The target is the ClpXP protease specificity-enhancing factor from Sutterellaceae.

Target sequence: MQQSTLVLPLSRPEFKPYIVQALLDWCENEGFTPYMVAVVDDFTQVPREYVNRDDDSIVLCVSREATHQFQIEPEEIRFHARFGETSHEIIIPMNRVAALFPKENPDLMSYFPVTPTTPGQQQNKAAETNDDEDIPVFTKV

Starting minibinder sequence: GPPPTPEDHQRDLKAVLRPLAERLRRSGLAPDVYRRVKAWLDADSHRSISFELLAAFRAALRAQ

Predicted starting complex, target first:
Amino acid sequence: MQQSTLVLPLSRPEFKPYIVQALLDWCENEGFTPYMVAVVDDFTQVPREYVNRDDDSIVLCVSREATHQFQIEPEEIRFHARFGETSHEIIIPMNRVAALFPKENPDLMSYFPVTPTTPGQQQNKAAETNDDEDIPVFTKV
Amino acid sequence: GPPPTPEDHQRDLKAVLRPLAERLRRSGLAPDVYRRVKAWLDADSHRSISFELLAAFRAALRAQ
Repeated sequence: MQQSTLVLPLSRPEFKPYIVQALLDWCENEGFTPYMVAVVDDFTQVPREYVNRDDDSIVLCVSREATHQFQIEPEEIRFHARFGETSHEIIIPMNRVAALFPKENPDLMSYFPVTPTTPGQQQNKAAETNDDEDIPVFTKV
Repeated sequence: GPPPTPEDHQRDLKAVLRPLAERLRRSGLAPDVYRRVKAWLDADSHRSISFELLAAFRAALRAQ
């Protein structure tokens, strides 16, 4: 059996915001609760007490009910969320988003490459940064 | 009432992962992964599960 597959450059950084939006739309349409994993760096604005100390990762719910003023931009995801009694602005560079999955079935996790944040320019083409870099291997769902 | 907080969302995630961890325990396939996930599930802490551990947990569940 031969399989014909369209080759799409989905790992390119300019596609990531659209893929994230599509996954969020899918979760909403299915009634799933989306959770997002980010690997925190100095440009990531999150309450640090919620970050795992071993690998600097954080898991956040990004459903419409959990967020206010949620925006996906090419360089970053922004929203407000309550931590205790205080609303905090959350800023996650798009290059630091590592995964997205529905809470109701975490096996359906989508993985993304995580790359260093370049100050003032967060959009990097994967083809231009493929030299000598160990790109994380992501498991296909 | 007030909107859910990240503490609520972590509790909700733990509630989903706990039966999955029990499935992994019964399978016997990845006892070190189970032990680490169980430790996080039982911790009274606001810290997220590490991405490495979450990915390992998912991989172990798929291997069943």

All structures and effects on binding here are computed predictions, not measurements.

## Candidate 1: Arg47 to Glu

The first swap is Arg47 to Glu, in a binder loop. The arginine lies against the target's Glu49 and Arg53 and hydrogen-bonds to the backbone of Val51. With this swap, the binder is predicted to bind the target more strongly.

Glu47 gives up the Glu49 and Val51 contacts of the arginine but forms a salt bridge with Arg53. Replacing repulsion between two positive charges with attraction probably explains the gain, which comes even though binder Glu7 loses a hydrogen bond to target Tyr50. This candidate becomes the parent sequence, the best design so far and the basis for further swaps.

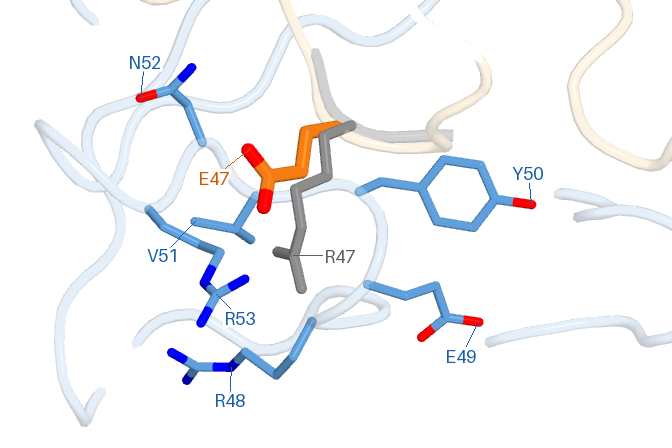
Arg47 to Glu, with the old side chain in gray, the new one in orange, and target residues including Glu49, Val51 and Arg53 in blue. These views use one predicted model apiece and draw its polar contacts as dashes; the discussion ignores those that don't recur across predictions.

## Candidate 2: His9 to Asn

His9, in the binder's first helix, touches target Tyr35, Cys61 and Ala66 and hydrogen-bonds to Tyr35 through its backbone. From what the model says, His9 to Asn likely enhances binding.

Asn9 keeps the Tyr35 and Cys61 interactions but no longer reaches Ala66, which now meets binder Pro4. The smaller side chain may let the nearby loop settle differently in this background, though the contacts offer no firm explanation. Asn9 joins the parent sequence.

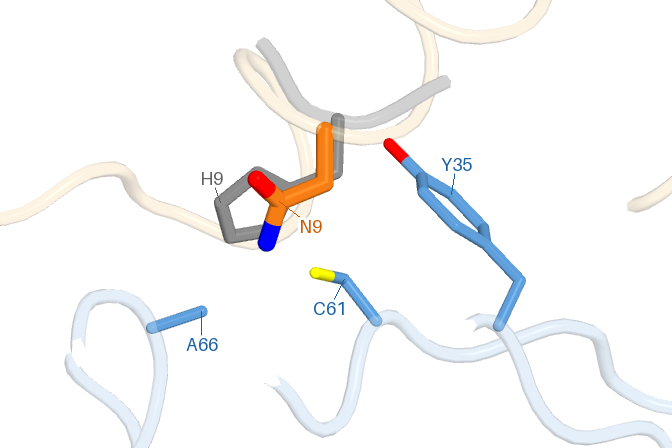
His9 to Asn, beside target Tyr35, Cys61 and Ala66.

## Candidate 3: Leu13 to Phe

One helical turn along, binder Leu13 rests against the target's aromatic Tyr35 and Phe101. Taken alone, the Leu13 to Phe variant may well bind less tightly than the parent sequence, according to the prediction.

The ring keeps both partners and also reaches target Val59, while binder Asn9 stops packing against Tyr35. Binder Arg58 gains a hydrogen bond to the backbone of target Pro106. The extra bulk may disturb its neighbor enough to cancel any benefit of the added contacts. Leu13 stays.

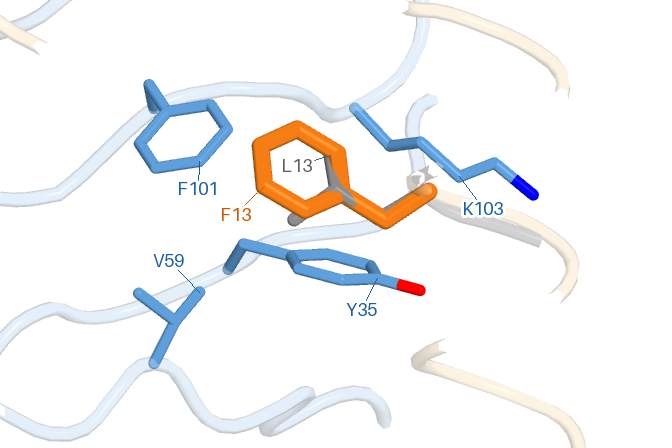
Leu13 to Phe, among target Tyr35, Val59, Phe101 and Lys103.

## Candidate 4: Pro6 to Tyr

Pro6 sits at the start of the binder's first helix, touching target Tyr50 and Phe83. Pro6 to Tyr is expected to strengthen the complex with the target.

Tyr6 retains those contacts and extends to target Ile58 and Leu60. Its backbone, which unlike proline's has an amide hydrogen, now hydrogen-bonds to the backbone of target Arg82. Nearby, binder Pro3 and Thr5 settle against Arg82, and Glu7 bonds to the backbone of target Gly84, although binder Glu47 and Ser48 lose some contacts. Fuller coverage of a hydrophobic patch and the new backbone bond are both plausible causes. Tyr6 is carried forward.

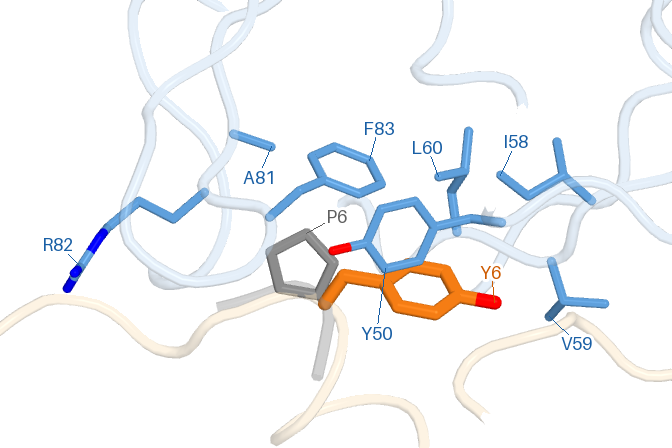
Pro6 to Tyr, with target Tyr50, Ile58, Leu60, Arg82 and Phe83.

## Candidate 5: Asn9 to His

Asn9 to His restores the binder's original residue, now with Tyr6 present. The asparagine contacts target Tyr35 and Cys61. If the binder is edited this way, it is predicted to bind about as strongly as before.

His9 regains target Ala66, and binder Pro4 loses it. The earlier advantage of asparagine thus seems to depend on context, perhaps mattering less once Tyr6 anchors this end of the helix. The parent sequence keeps Asn9.

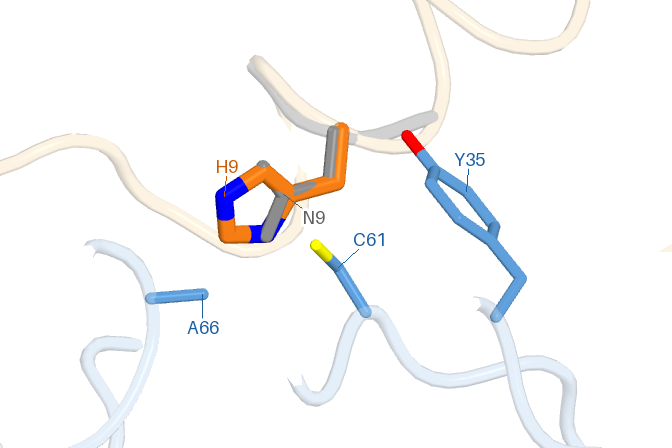
Asn9 to His, next to target Tyr35, Cys61 and Ala66.

## Candidate 6: Tyr6 to Phe

Tyr6 to Phe removes the hydroxyl from the binder ring that lies among target Tyr50, Ile58, Leu60 and Phe83. By the model's account, the swap likely has no effect on binding.

Phe6 touches the same residues and keeps the backbone hydrogen bond with target Arg82. This suggests that the hydroxyl is dispensable, and that the gain over proline comes from the ring, the backbone bond or both. Tyr6 remains in place.

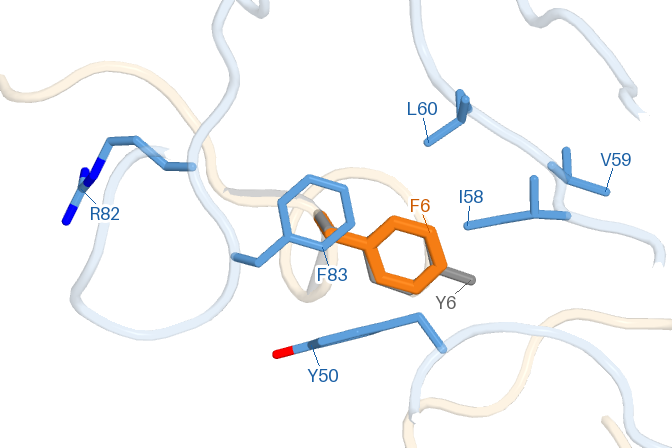
Tyr6 to Phe, amid target Tyr50, Ile58, Leu60, Arg82 and Phe83.

## Candidate 7: Arg58 to Lys

Arg58, in the binder's third helix, lies across target Asp107, Met109 and Tyr111. It makes a salt bridge with Asp107 and hydrogen-bonds to that residue's backbone and to Tyr111. On its own, Arg58 to Lys may well leave predicted binding as tight as that of the parent sequence.

Lys58 still touches Asp107 and Met109 but makes none of those polar bonds, and binder Arg62 stops packing against Asp107. The arginine's network apparently adds little, possibly because water competes for the same groups. The swap is not adopted.

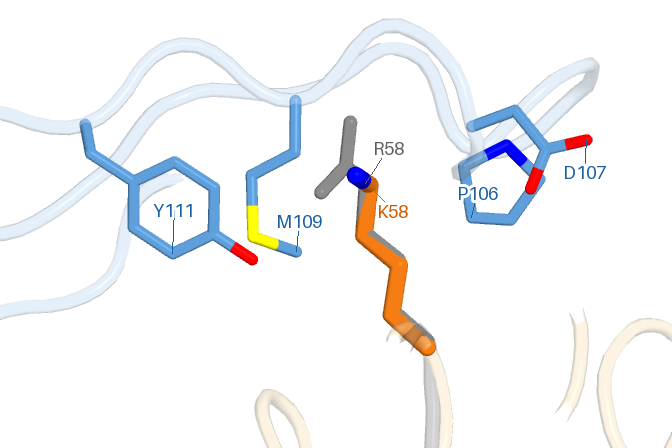
Arg58 to Lys, facing target Pro106, Asp107, Met109 and Tyr111.

## Candidate 8: Val16 to Lys

Val16 to Lys puts a long, positive side chain on the binder's first helix, where valine touches target Lys103 and Pro106. The swap is expected to leave the strength of the complex unchanged.

Lys16 stays against Lys103 and loses Pro106, while binder Asp12 gains a salt bridge with Lys103. These changes may offset each other, or the position may simply be permissive. Val16 is retained.

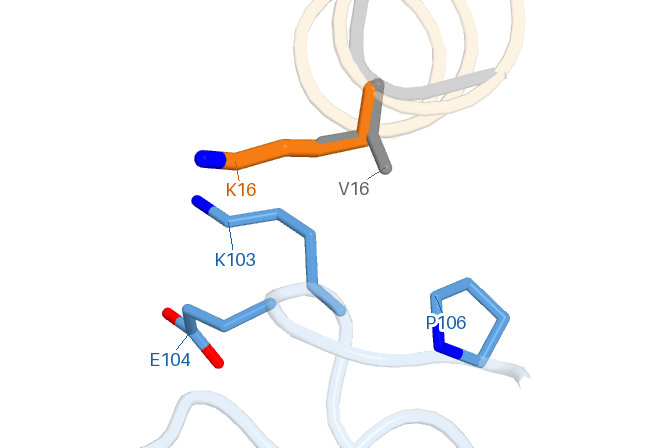
Val16 to Lys, near target Lys103, Glu104 and Pro106.

## Candidate 9: His46 to Asn

Binder loop residue His46 leans on target Glu49 and Tyr50. With His46 to Asn, the binder is predicted to hold the target just as strongly.

The smaller Asn46 touches only Tyr50, which implies that neither the histidine ring nor its contact with Glu49 contributes much. The parent sequence is unchanged.

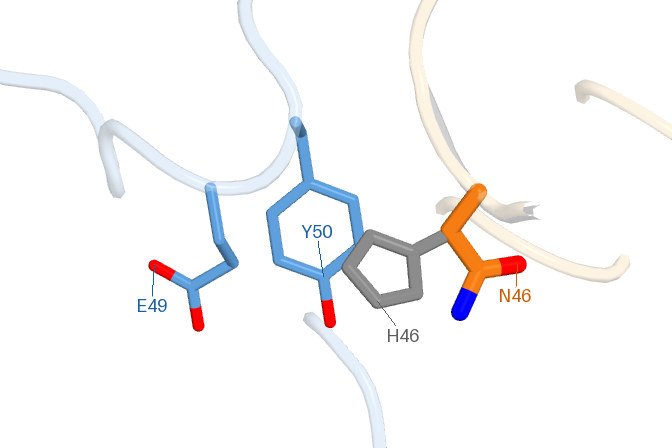
His46 to Asn, alongside target Glu49 and Tyr50.

## Candidate 10: Arg58 to Met

Arg58 to Met removes the charge from the binder side chain that bonds to target Asp107 and Tyr111 and rests on Met109. The model suggests that this likely makes no difference to binding.

Met58 lies against target Pro106 and Met109, without polar bonds. Binder Phe51 also loses its packing with target Ala99, as does binder Arg62 with Asp107. Arginine, lysine and methionine all reach Met109, so a long side chain may be sufficient here, charged or not. Arg58 stays.

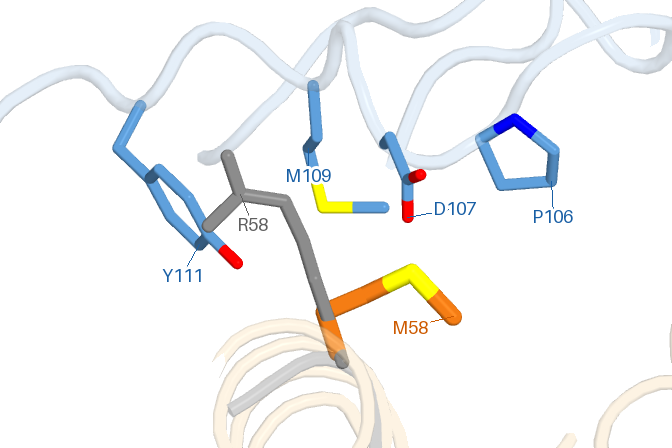
Arg58 to Met, with target Pro106, Asp107, Met109 and Tyr111.

## Candidate 11: Ser50 to Ala

Ser50, in the loop just before the binder's third helix, contacts target Asn52. Taken alone, the Ser50 to Ala variant may well match the parent sequence in modelled affinity.

Ala50 only grazes target Asn52, Asp55 and Ser57, and binder Arg58 no longer packs against target Tyr111. The serine has no hydrogen bond to the target, which may be why its hydroxyl is not missed. The swap is set aside.

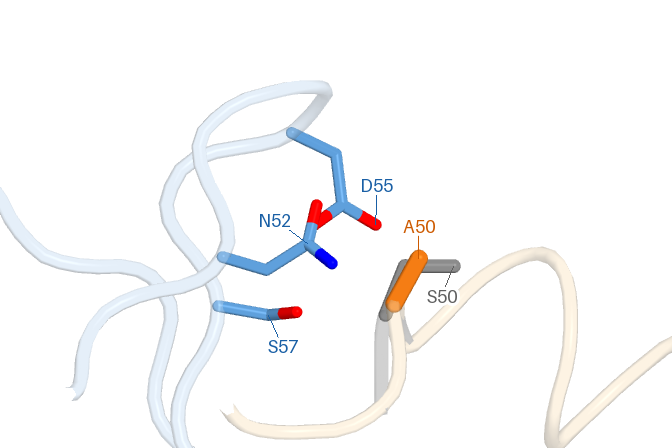
Ser50 to Ala, close to target Asn52, Asp55 and Ser57.

## Candidate 12: Val16 to Phe

Val16 to Phe places an aromatic ring where the binder's valine meets target Lys103 and Pro106. The complex is expected to be about as stable as before.

Phe16 keeps Lys103 and trades Pro106 for target Glu104, while binder Arg58 gains a hydrogen bond to the Pro106 backbone. Since small, charged and aromatic residues fare alike, this position probably has room to spare. The parent sequence keeps its valine.

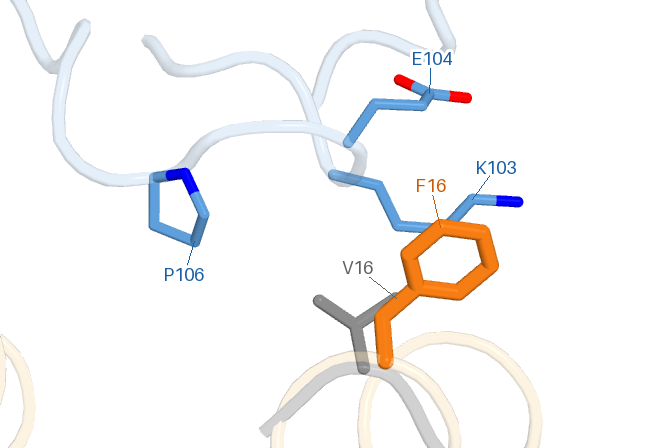
Val16 to Phe, beside target Lys103, Glu104 and Pro106.

## Candidate 13: Pro2 to Ala

Pro2, near the binder's amino terminus, only brushes target Arg82 in the parent sequence. If the binder carries Pro2 to Ala, it is predicted to bind with much the same strength.

Ala2 has similarly faint contact with Arg82. The position seems too peripheral for proline's rigidity to matter, and the swap is not carried forward.

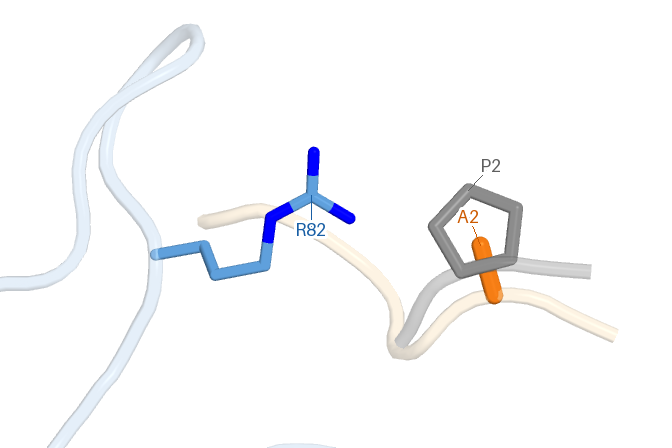
Pro2 to Ala, shown with target Arg82.

## Candidate 14: His46 to Ile

His46 to Ile puts a branched hydrocarbon in place of the binder's polar ring next to target Glu49 and Tyr50. Going by the model, binding is likely unaffected.

Ile46 contacts both residues, as histidine does. All three side chains tried here touch Tyr50, and their polarity appears to make little difference. His46 remains.

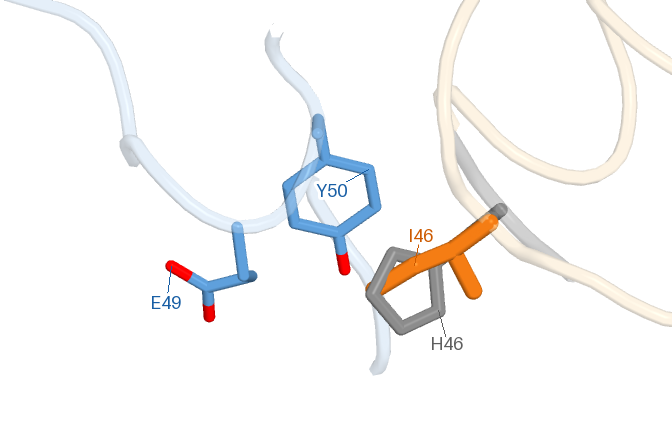
His46 to Ile, next to target Glu49 and Tyr50.

## Candidate 15: Leu17 to Ile

Leu17, in the binder's first helix, makes only glancing contact with target Pro106. By itself, Leu17 to Ile may well give the same computed affinity as the parent sequence.

Ile17 likewise scarcely reaches Pro106, so moving the side chain's branch point probably changes little that the target encounters. Leu17 is kept.

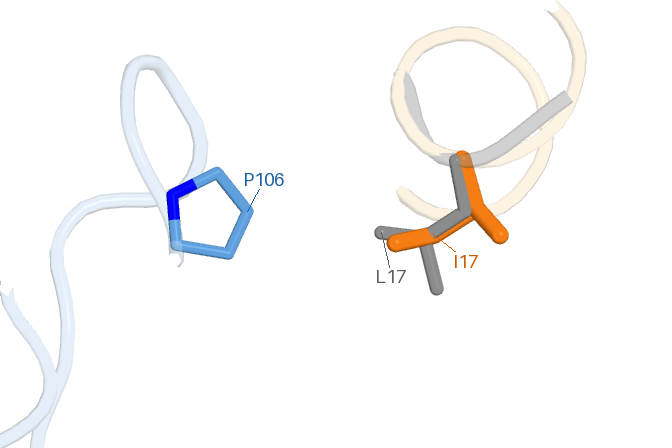
Leu17 to Ile, shown with target Pro106.

## Candidate 16: Leu13 to Phe alongside Tyr6

Leu13 to Phe is now made in a parent sequence that contains Tyr6. The binder's leucine still rests on target Tyr35 and Phe101. Here the swap is expected to leave the complex about as strong as it was.

Phe13 again adds target Val59, and binder Asn9 again loses its packing against Tyr35. Binder Arg58 also stops packing against target Tyr111. The local changes resemble those in candidate 3, so they do not explain why the penalty disappears; Tyr6 may make the helix more tolerant. Phenylalanine helps in neither background, and Leu13 stays.

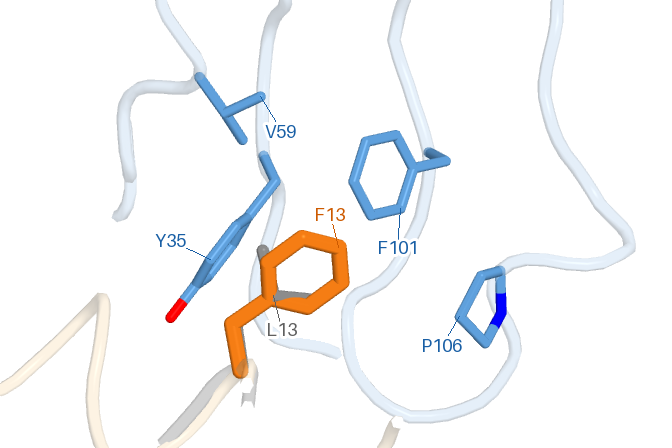
Leu13 to Phe, among target Tyr35, Val59, Phe101 and Pro106.

## What the predictions favor

The best design overall is candidate 4, which combines Arg47 to Glu, His9 to Asn and Pro6 to Tyr. It is predicted to bind far better than the starting design, and its interface is modelled with confidence.

Final sequence: GPPPTYEDNQRDLKAVLRPLAERLRRSGLAPDVYRRVKAWLDADSHESISFELLAAFRAALRAQ

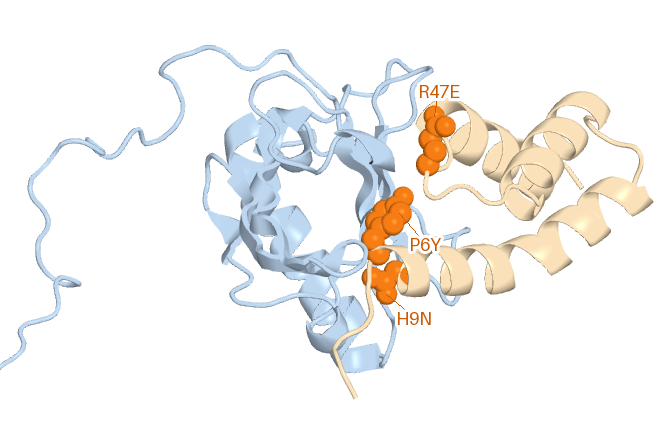
The final complex, with the target in pale blue, the binder in pale orange, and the changed side chains Tyr6, Asn9 and Glu47 as orange spheres.

The predictions favor an aromatic residue at binder position 6, either Tyr or Phe, covering target Tyr50, Ile58, Leu60 and Phe83 while its backbone bonds to Arg82. At position 47 they favor a negative side chain opposite target Arg53. Asn suits position 9, beside target Tyr35 and Cys61, though His does as well once Tyr6 is present. Leucine is enough at position 13.

The modelled interface also includes binder Phe51 against target Val37, Ala98, Ala99 and Tyr111, and binder Leu54 against Phe101 and Met109. Binder Ser48, Phe51 and Glu52 supply backbone hydrogen bonds, and Arg62 pairs with target Asp107. No candidate varies these positions, so the case for keeping them rests on structure alone. Positions 2, 16, 17, 46, 50 and 58 accept the swaps tried without clear gain or loss.

The predictions argue against a positive charge at position 47, proline at position 6, and the extra bulk of phenylalanine at position 13, which is neutral at best.